Target, interleukin-4: MGLTSQLLPPLFFLLACAGNFVHGHKCDITLQEIIKTLNSLTEQKTLCTELTVTDIFAASKNTTEKETFCRAATVLRQFYSHHEKDTRCLGATAQQFHRHKQLIRFLKRLDRNLWGLAGLNSCPVKEANQSTLENFLERLKTIMREKYSKCSS

Starting design, an 89-residue minibinder: GEEQEKLIKVLYKLFDVPPDDEDSFRDKLESGDKELVEFIAKAMRIVGVPDRLSDAFEKGINILTDEDLREMIPILEKEVKALEEELKQ

A model of the two together, with the target as the first chain:
């Protein structure tokens, strides 16, 4: 009558899968990485965080959460694509040069993670107001921290 | 030559050029794409390459002699190492 030890692995696997489909109990590891990236980005200012991006948050009415993530990724991609080789962003010191390199690396990571979290194929960004990259990142950080609060409790 | 190839590879590291983009980056360097060479020359000055050498680079990578390259490459390699150490932290 060895019922318990031979059945447990399949049952635990099924229960783990079911638990993973309940969004209110576990946070996606991608969300945690997004928040870490945003913390790093917002703790240090670089010369080019004052440049502007499309402010998708100002006109987001009736937009799904996934569409918001996709649009944020698109805006960040447009930013680093235009400014990675922007001489205005290099500064005058090796430290400023390193901070710009780090900004671009973190924006690329953020783009990739937001895109993956959204799970969409495309999300048009048409017209919108402008915001500084710094303010955009702070708004995005607030949104992600609120999401983390809901899924981590 | 060997020294020019070494410079190009150091620039791949300094500017985080993905492997898939290395051919395009090299083509732009060798053809003297104005936007790219001006950007790199400014970065060279910032990290301590003498103006004589960064100005020559901006005019054309082929203007740099092997002696010029042996002078500038160590400066750039030092910066690559510093950047890599910073990112590990």
């Amino acid at each position: 009558m060895g019922l318990t030890s031979q059945l447990l692995p399949p049952l635990f696997f099924l229960l783990a899968c079911a638990g993973n489909f309940v969004h209110g109990h576990k946070c996606d590891i991608t969300l945690q990485e997004i928040i870490k990236t945003l913390n790093s980005l917002t703790e240090q200012k670089t010369l080019c965080t004052e440049l502007t991006v499309t402010d998708i948050f100002a006109a987001s009415k009736n937009t799904t959460e996934k569409e918001t993530f996709c649009r944020a990724a698109t805006v960040l991609r447009q930013f680093y694509s235009h400014h990675e080789k922007d001489t205005r962003c290099l500064g005058a010191t090796a430290q400023q040069f390193h901070r710009h390199k780090q900004l671009i690396r973190f924006l690329k990571r953020l783009d990739r993670n937001l895109w993956g979290l959204a799970g969409l194929n495309s999300c048009p960004v048409k017209e919108a107001n402008q915001s500084t990259l710094e303010n955009f990142l702070e708004r995005l950080k607030t949104i992600m921290r609120e999401k983390y609060s809901k899924c981590s409790s | 030559g060997e020294e020019q190839e070494k410079l190009i590879k150091v620039l791949y590291k300094l500017f985080d050029v993905p492997p898939d983009d290395e051919d395009s980056f090299r083509d732009k360097l060798e053809s003297g794409d104005k936007e790219l060479v001006e950007f790199i020359a400014k970065a060279m000055r910032i990290v301590g390459v003498p103006d004589r050498l960064s100005d020559a680079f901006e005019k054309g990578i082929n203007i740099l002699t092997d002696e010029d390259l042996r002078e500038m490459i160590p400066i750039l390699e030092k910066e690559v190492k510093a950047l890599e150490e910073e990112l590990k932290q």

The site spans the target's residues E84 to R105, where helical positions such as T87, A94, F97, H98, K101 and R105 accompany loop residues such as K85, D86 and L90 to T93. All structures and binding effects here come from computation, not experiment. Each mutant edits the binder and is compared with the working design, the best so far.

## Mutant 1

Problem: What does E79V, in helix 5, do to the starting design?

Solution: It is predicted to diminish binding sharply. E79 hydrogen-bonds to and rests against the target's H98. Valine cannot form that bond, but the mutant has no reliable modelled placement, so the cause is uncertain.

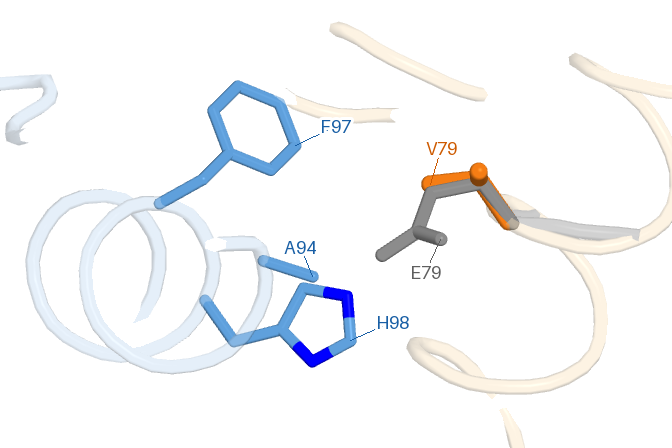
E79V overlaid on the earlier pose, with the old side chain gray, the new one orange and target residues A94, F97 and H98 blue. Here and below, any dashes link polar atoms that lie close in one sampled model; only those that persist from model to model count as bonds in the text.

## Mutant 2

Problem: How does E86K, also in helix 5, fare?

Solution: The charge reversal is predicted to diminish binding. Lysine still touches the target's H98 but loses glutamate's hydrogen bond to it. A positive charge may also be unwelcome near the target's K101 and R105.

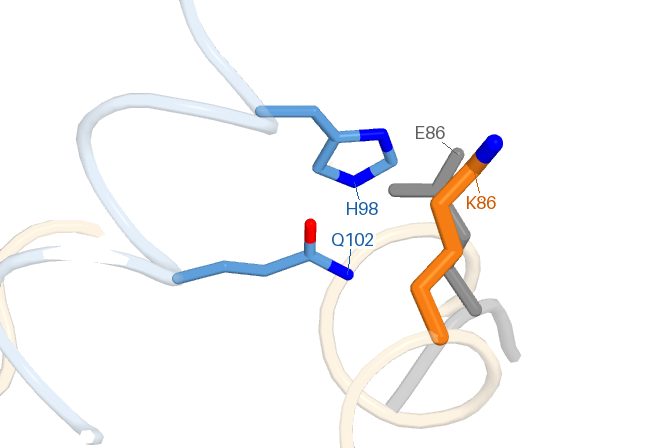
E86K with target residues H98 and Q102.

## Mutant 3

Problem: What follows from I46A in helix 3?

Solution: A large boost in binding is predicted, and this becomes the working design. Isoleucine lies against the target's L90, A92 and T93. Alanine keeps only T93 of these, but gains a backbone-to-backbone hydrogen bond with the target's A94. The binder's K42 also bonds to the target's L90 backbone, and the binder's V47 reaches A94. Less bulk apparently lets the helix settle closer.

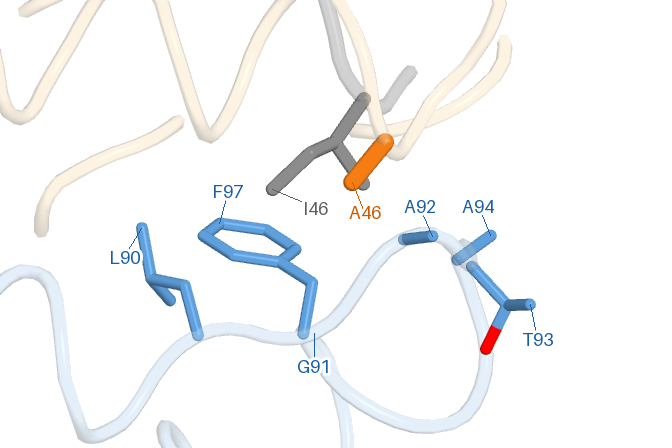
I46A with target residues L90 to A94 and F97.

## Mutant 4

Problem: What is the effect of E79Y in helix 5?

Solution: Binding is predicted to diminish greatly. Glutamate's hydrogen bond to the target's H98 is again at stake, but the complex is too uncertain to show what tyrosine does instead.

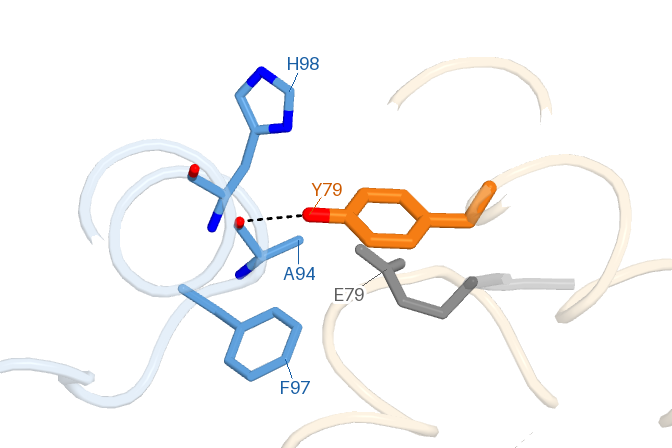
E79Y with target residues A94, F97 and H98.

## Mutant 5

Problem: How does A46S, in helix 3, compare?

Solution: It is predicted to diminish binding strongly. Serine keeps the backbone bond with the target's A94 and adds a hydrogen bond to the G91 backbone, but loses alanine's packing on T93. The new bond may not repay the cost of stripping water from a hydroxyl.

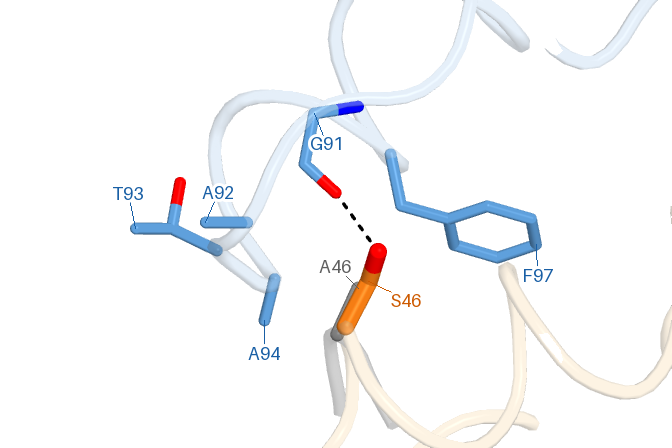
A46S with target residues G91 to A94 and F97.

## Mutant 6

Problem: What happens with F39M in helix 3?

Solution: Predicted binding diminishes steeply. Phenylalanine covers the target's K85, D86, T87 and L90, while methionine misses D86. The binder's L36 also leaves the target's K85, and the binder's K42 loses its bond to the T87 backbone. A flexible chain seems a poor substitute for a flat ring.

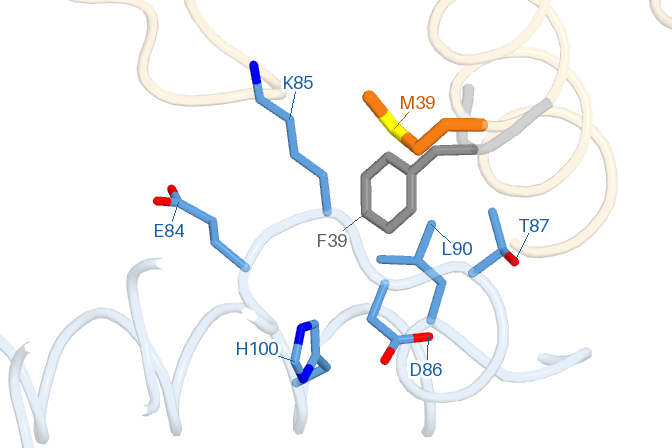
F39M with target residues E84 to T87, L90 and H100.

## Mutant 7

Problem: And F39L, at the same position?

Solution: This edit is predicted to diminish binding severely. Leucine is hydrophobic but lacks the broad face that phenylalanine lays across the target's K85 to T87 and L90. No dependable pose emerges to confirm that explanation.

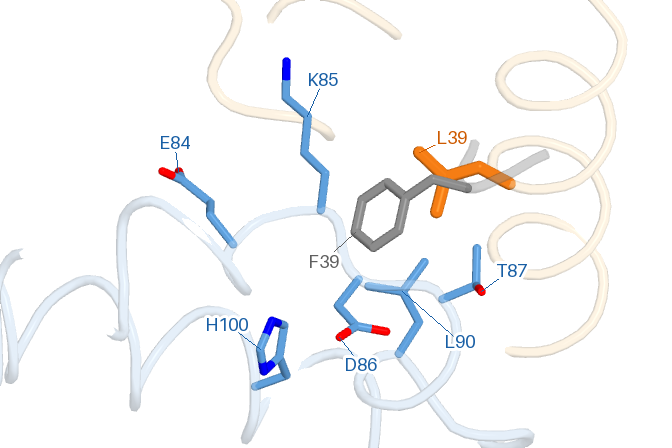
F39L with target residues E84 to T87, L90 and H100.

## Mutant 8

Problem: What does F15L do in helix 1?

Solution: It is predicted to boost binding, so the working design now carries F15L+I46A. Phenylalanine presses on the target's F97, whereas leucine only grazes E84 and K101. Elsewhere, the binder's E86 gains a hydrogen bond to the target's Q102. These contacts do not clearly explain the gain.

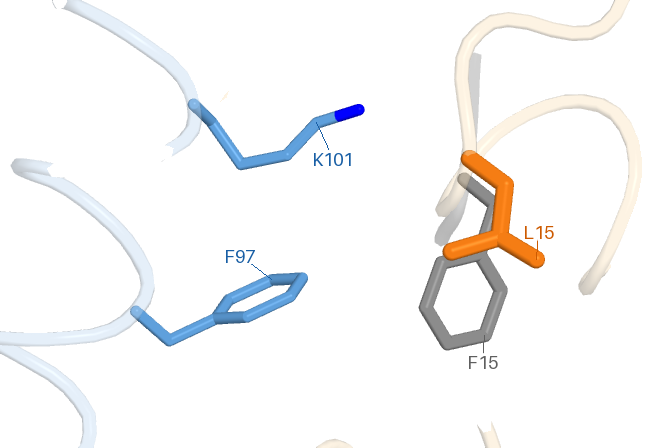
F15L with target residues F97 and K101.

## Mutant 9

Problem: How does E79Y fare in this new background?

Solution: Binding is again predicted to diminish greatly. Here glutamate and tyrosine both lie against the target's F97, and the binder's L83 loses contact with the target's H98. E79 has no H98 hydrogen bond in this working design, so that bond cannot be the whole reason glutamate is preferred.

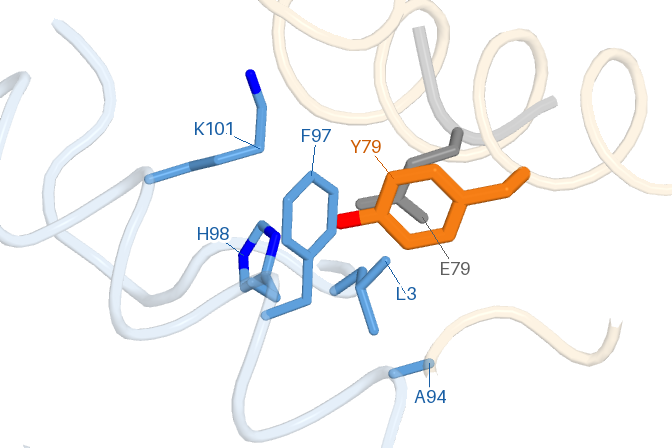
E79Y with target residues including A94, F97, H98 and K101.

## Mutant 10

Problem: What comes of F39Y in helix 3?

Solution: The added hydroxyl is predicted to diminish binding substantially. Tyrosine keeps the target's K85 and L90 but gives up D86 and T87. The binder's L14 and K42 lose hydrogen bonds to the target's K101 and T87, respectively. Aromatic character alone appears insufficient.

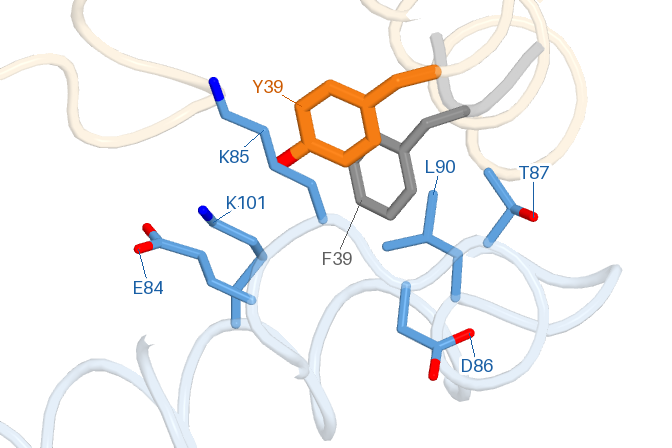
F39Y with target residues E84 to T87, L90 and K101.

## Mutant 11

Problem: What does K42A change in helix 3?

Solution: Predicted binding diminishes. Lysine hydrogen-bonds to the backbone at the target's T87 and L90 and leans on L90. Alanine merely touches T87, lacking both the reach and the amino group that probably secure this stretch.

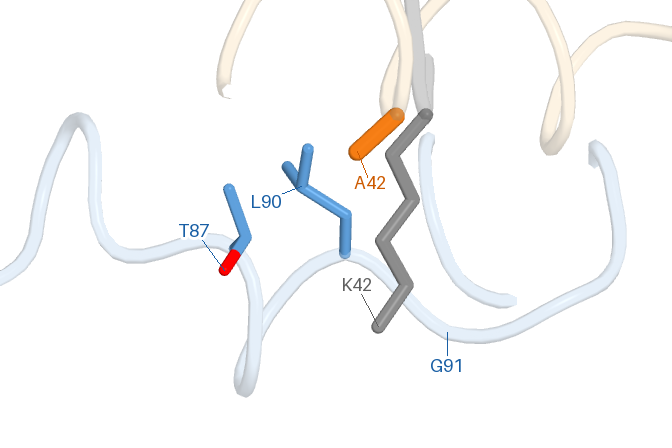
K42A with target residues T87, L90 and G91.

## Mutant 12

Problem: How does F39I, in helix 3, turn out?

Solution: It is predicted to diminish binding heavily. Of phenylalanine's partners on the target, isoleucine retains only K85, and the binder's K42 loses its bonds to the T87 and L90 backbone. The shape of F39 likely helps position its neighbours.

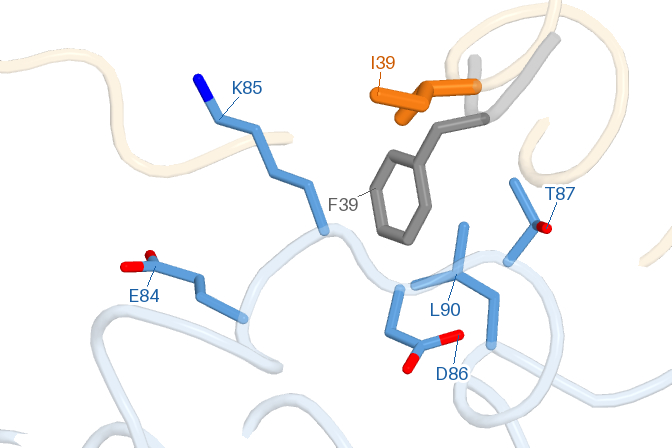
F39I with target residues E84 to T87 and L90.

## Mutant 13

Problem: What is the result of M72L in helix 5?

Solution: Predicted binding is essentially unchanged, and the edit is not kept. Neither side chain makes lasting contact with the target. The binder's E86 loses its bond to the target's Q102 at no evident cost.

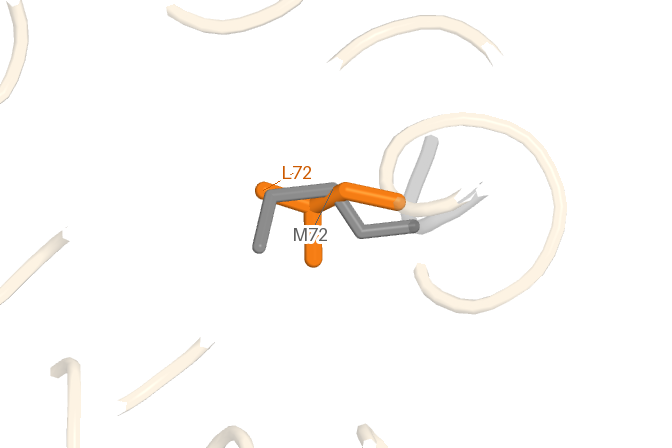
M72L, with no target residue near enough to draw.

## Mutant 14

Problem: What does E38L do in helix 3?

Solution: Binding is predicted to stay about level, so E38 remains. Both residues only brush the target's T87, which suggests that charge matters little at this edge.

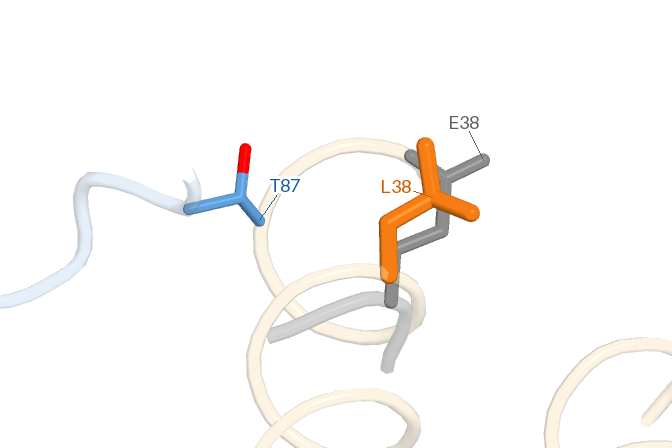
E38L with target residue T87.

## Mutant 15

Problem: How does A46N, in helix 3, compare?

Solution: It is predicted to diminish binding sharply. Asparagine keeps alanine's contacts and adds hydrogen bonds to the target's L90 and T93 backbone. However, the binder's K42 trades its bonds to the target's T87 and L90 for one to G91. As with serine, extra polar contacts seem unable to replace alanine's compact fit.

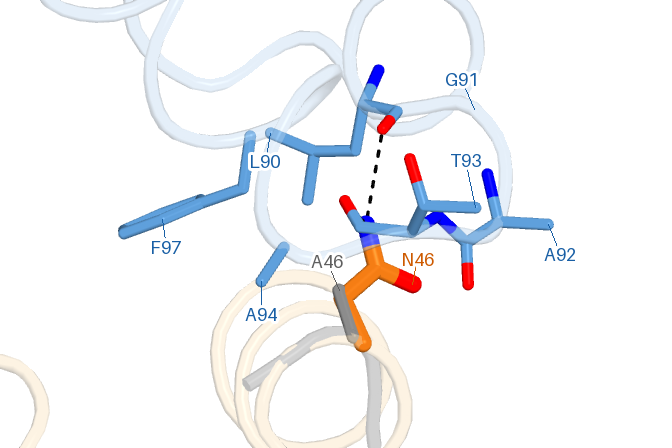
A46N with target residues L90 to A94 and F97.

## Mutant 16

Problem: What follows from L15A in helix 1?

Solution: Predicted binding diminishes drastically, and the mutant cannot be placed with confidence. Leucine only skims the target's E84 and K101, so direct contacts explain little. Its bulk may support the binder's own packing.

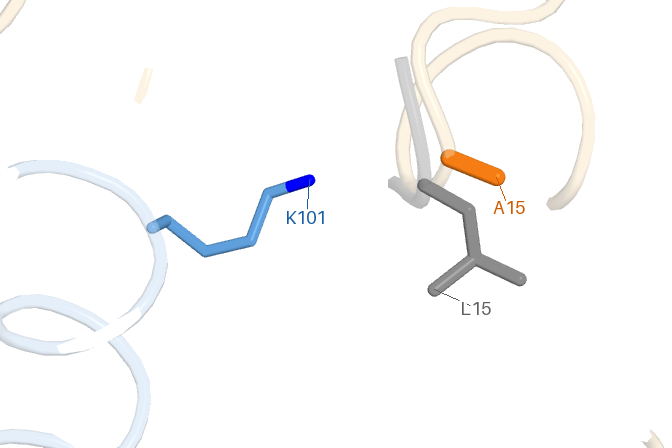
L15A overlaid on the earlier pose, with target residue K101.

## Mutant 17

Problem: What is the effect of L83D in helix 5?

Solution: It is predicted to boost binding and joins the working design. Leucine rests on the target's H98 and K101, with a backbone hydrogen bond to R105. Aspartate still touches H98, now hydrogen-bonds to it, and forms salt bridges with K101 and R105. The binder's L15 also reaches the target's F97. Matching a basic patch with an acid plausibly drives the gain.

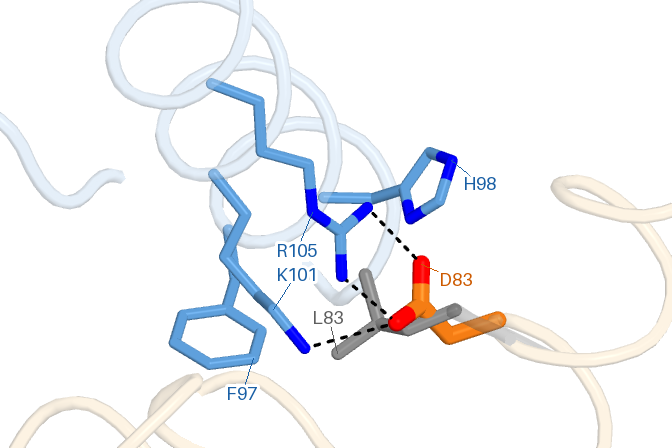
L83D with target residues F97, H98, K101 and R105.

## The final design

The best design overall carries F15L+I46A+L83D. It has a confidently modelled interface and is predicted to bind far better than the start.

Final sequence: GEEQEKLIKVLYKLLDVPPDDEDSFRDKLESGDKELVEFIAKAMRAVGVPDRLSDAFEKGINILTDEDLREMIPILEKEVKADEEELKQ

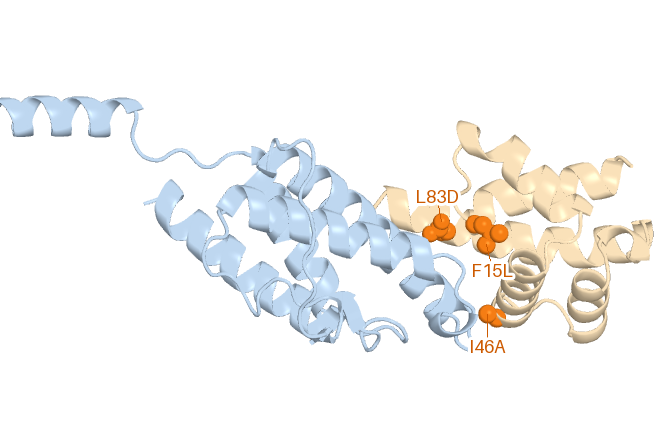
The final complex, with the target pale blue, the binder pale orange and side chains that differ from the start as orange spheres.

## What this target wants

Along the target's K85 to A94, the predictions favor phenylalanine at binder position 39, lysine at 42 to bond with the backbone, and alanine at 46 to allow close approach. They disfavor methionine, leucine, isoleucine and tyrosine at 39, shortening 42, and bulk or polarity at 46.

The target's F97 is met by the binder's hydrophobic L14, L15, A43 and V47, although of these only position 15 is varied. There, leucine is favored over both phenylalanine and alanine. The binder's E79 also borders F97 and is preferred to valine or tyrosine, for reasons the contacts leave open.

Opposite the target's H98, K101 and R105, the predictions favor acids: aspartate at binder position 83 and glutamate rather than lysine at 86, alongside the unedited D16. Binder positions 38 and 72 appear indifferent to the edits tried. Overall, fitting shape and complementary charge are favored over simply adding hydrogen bonds.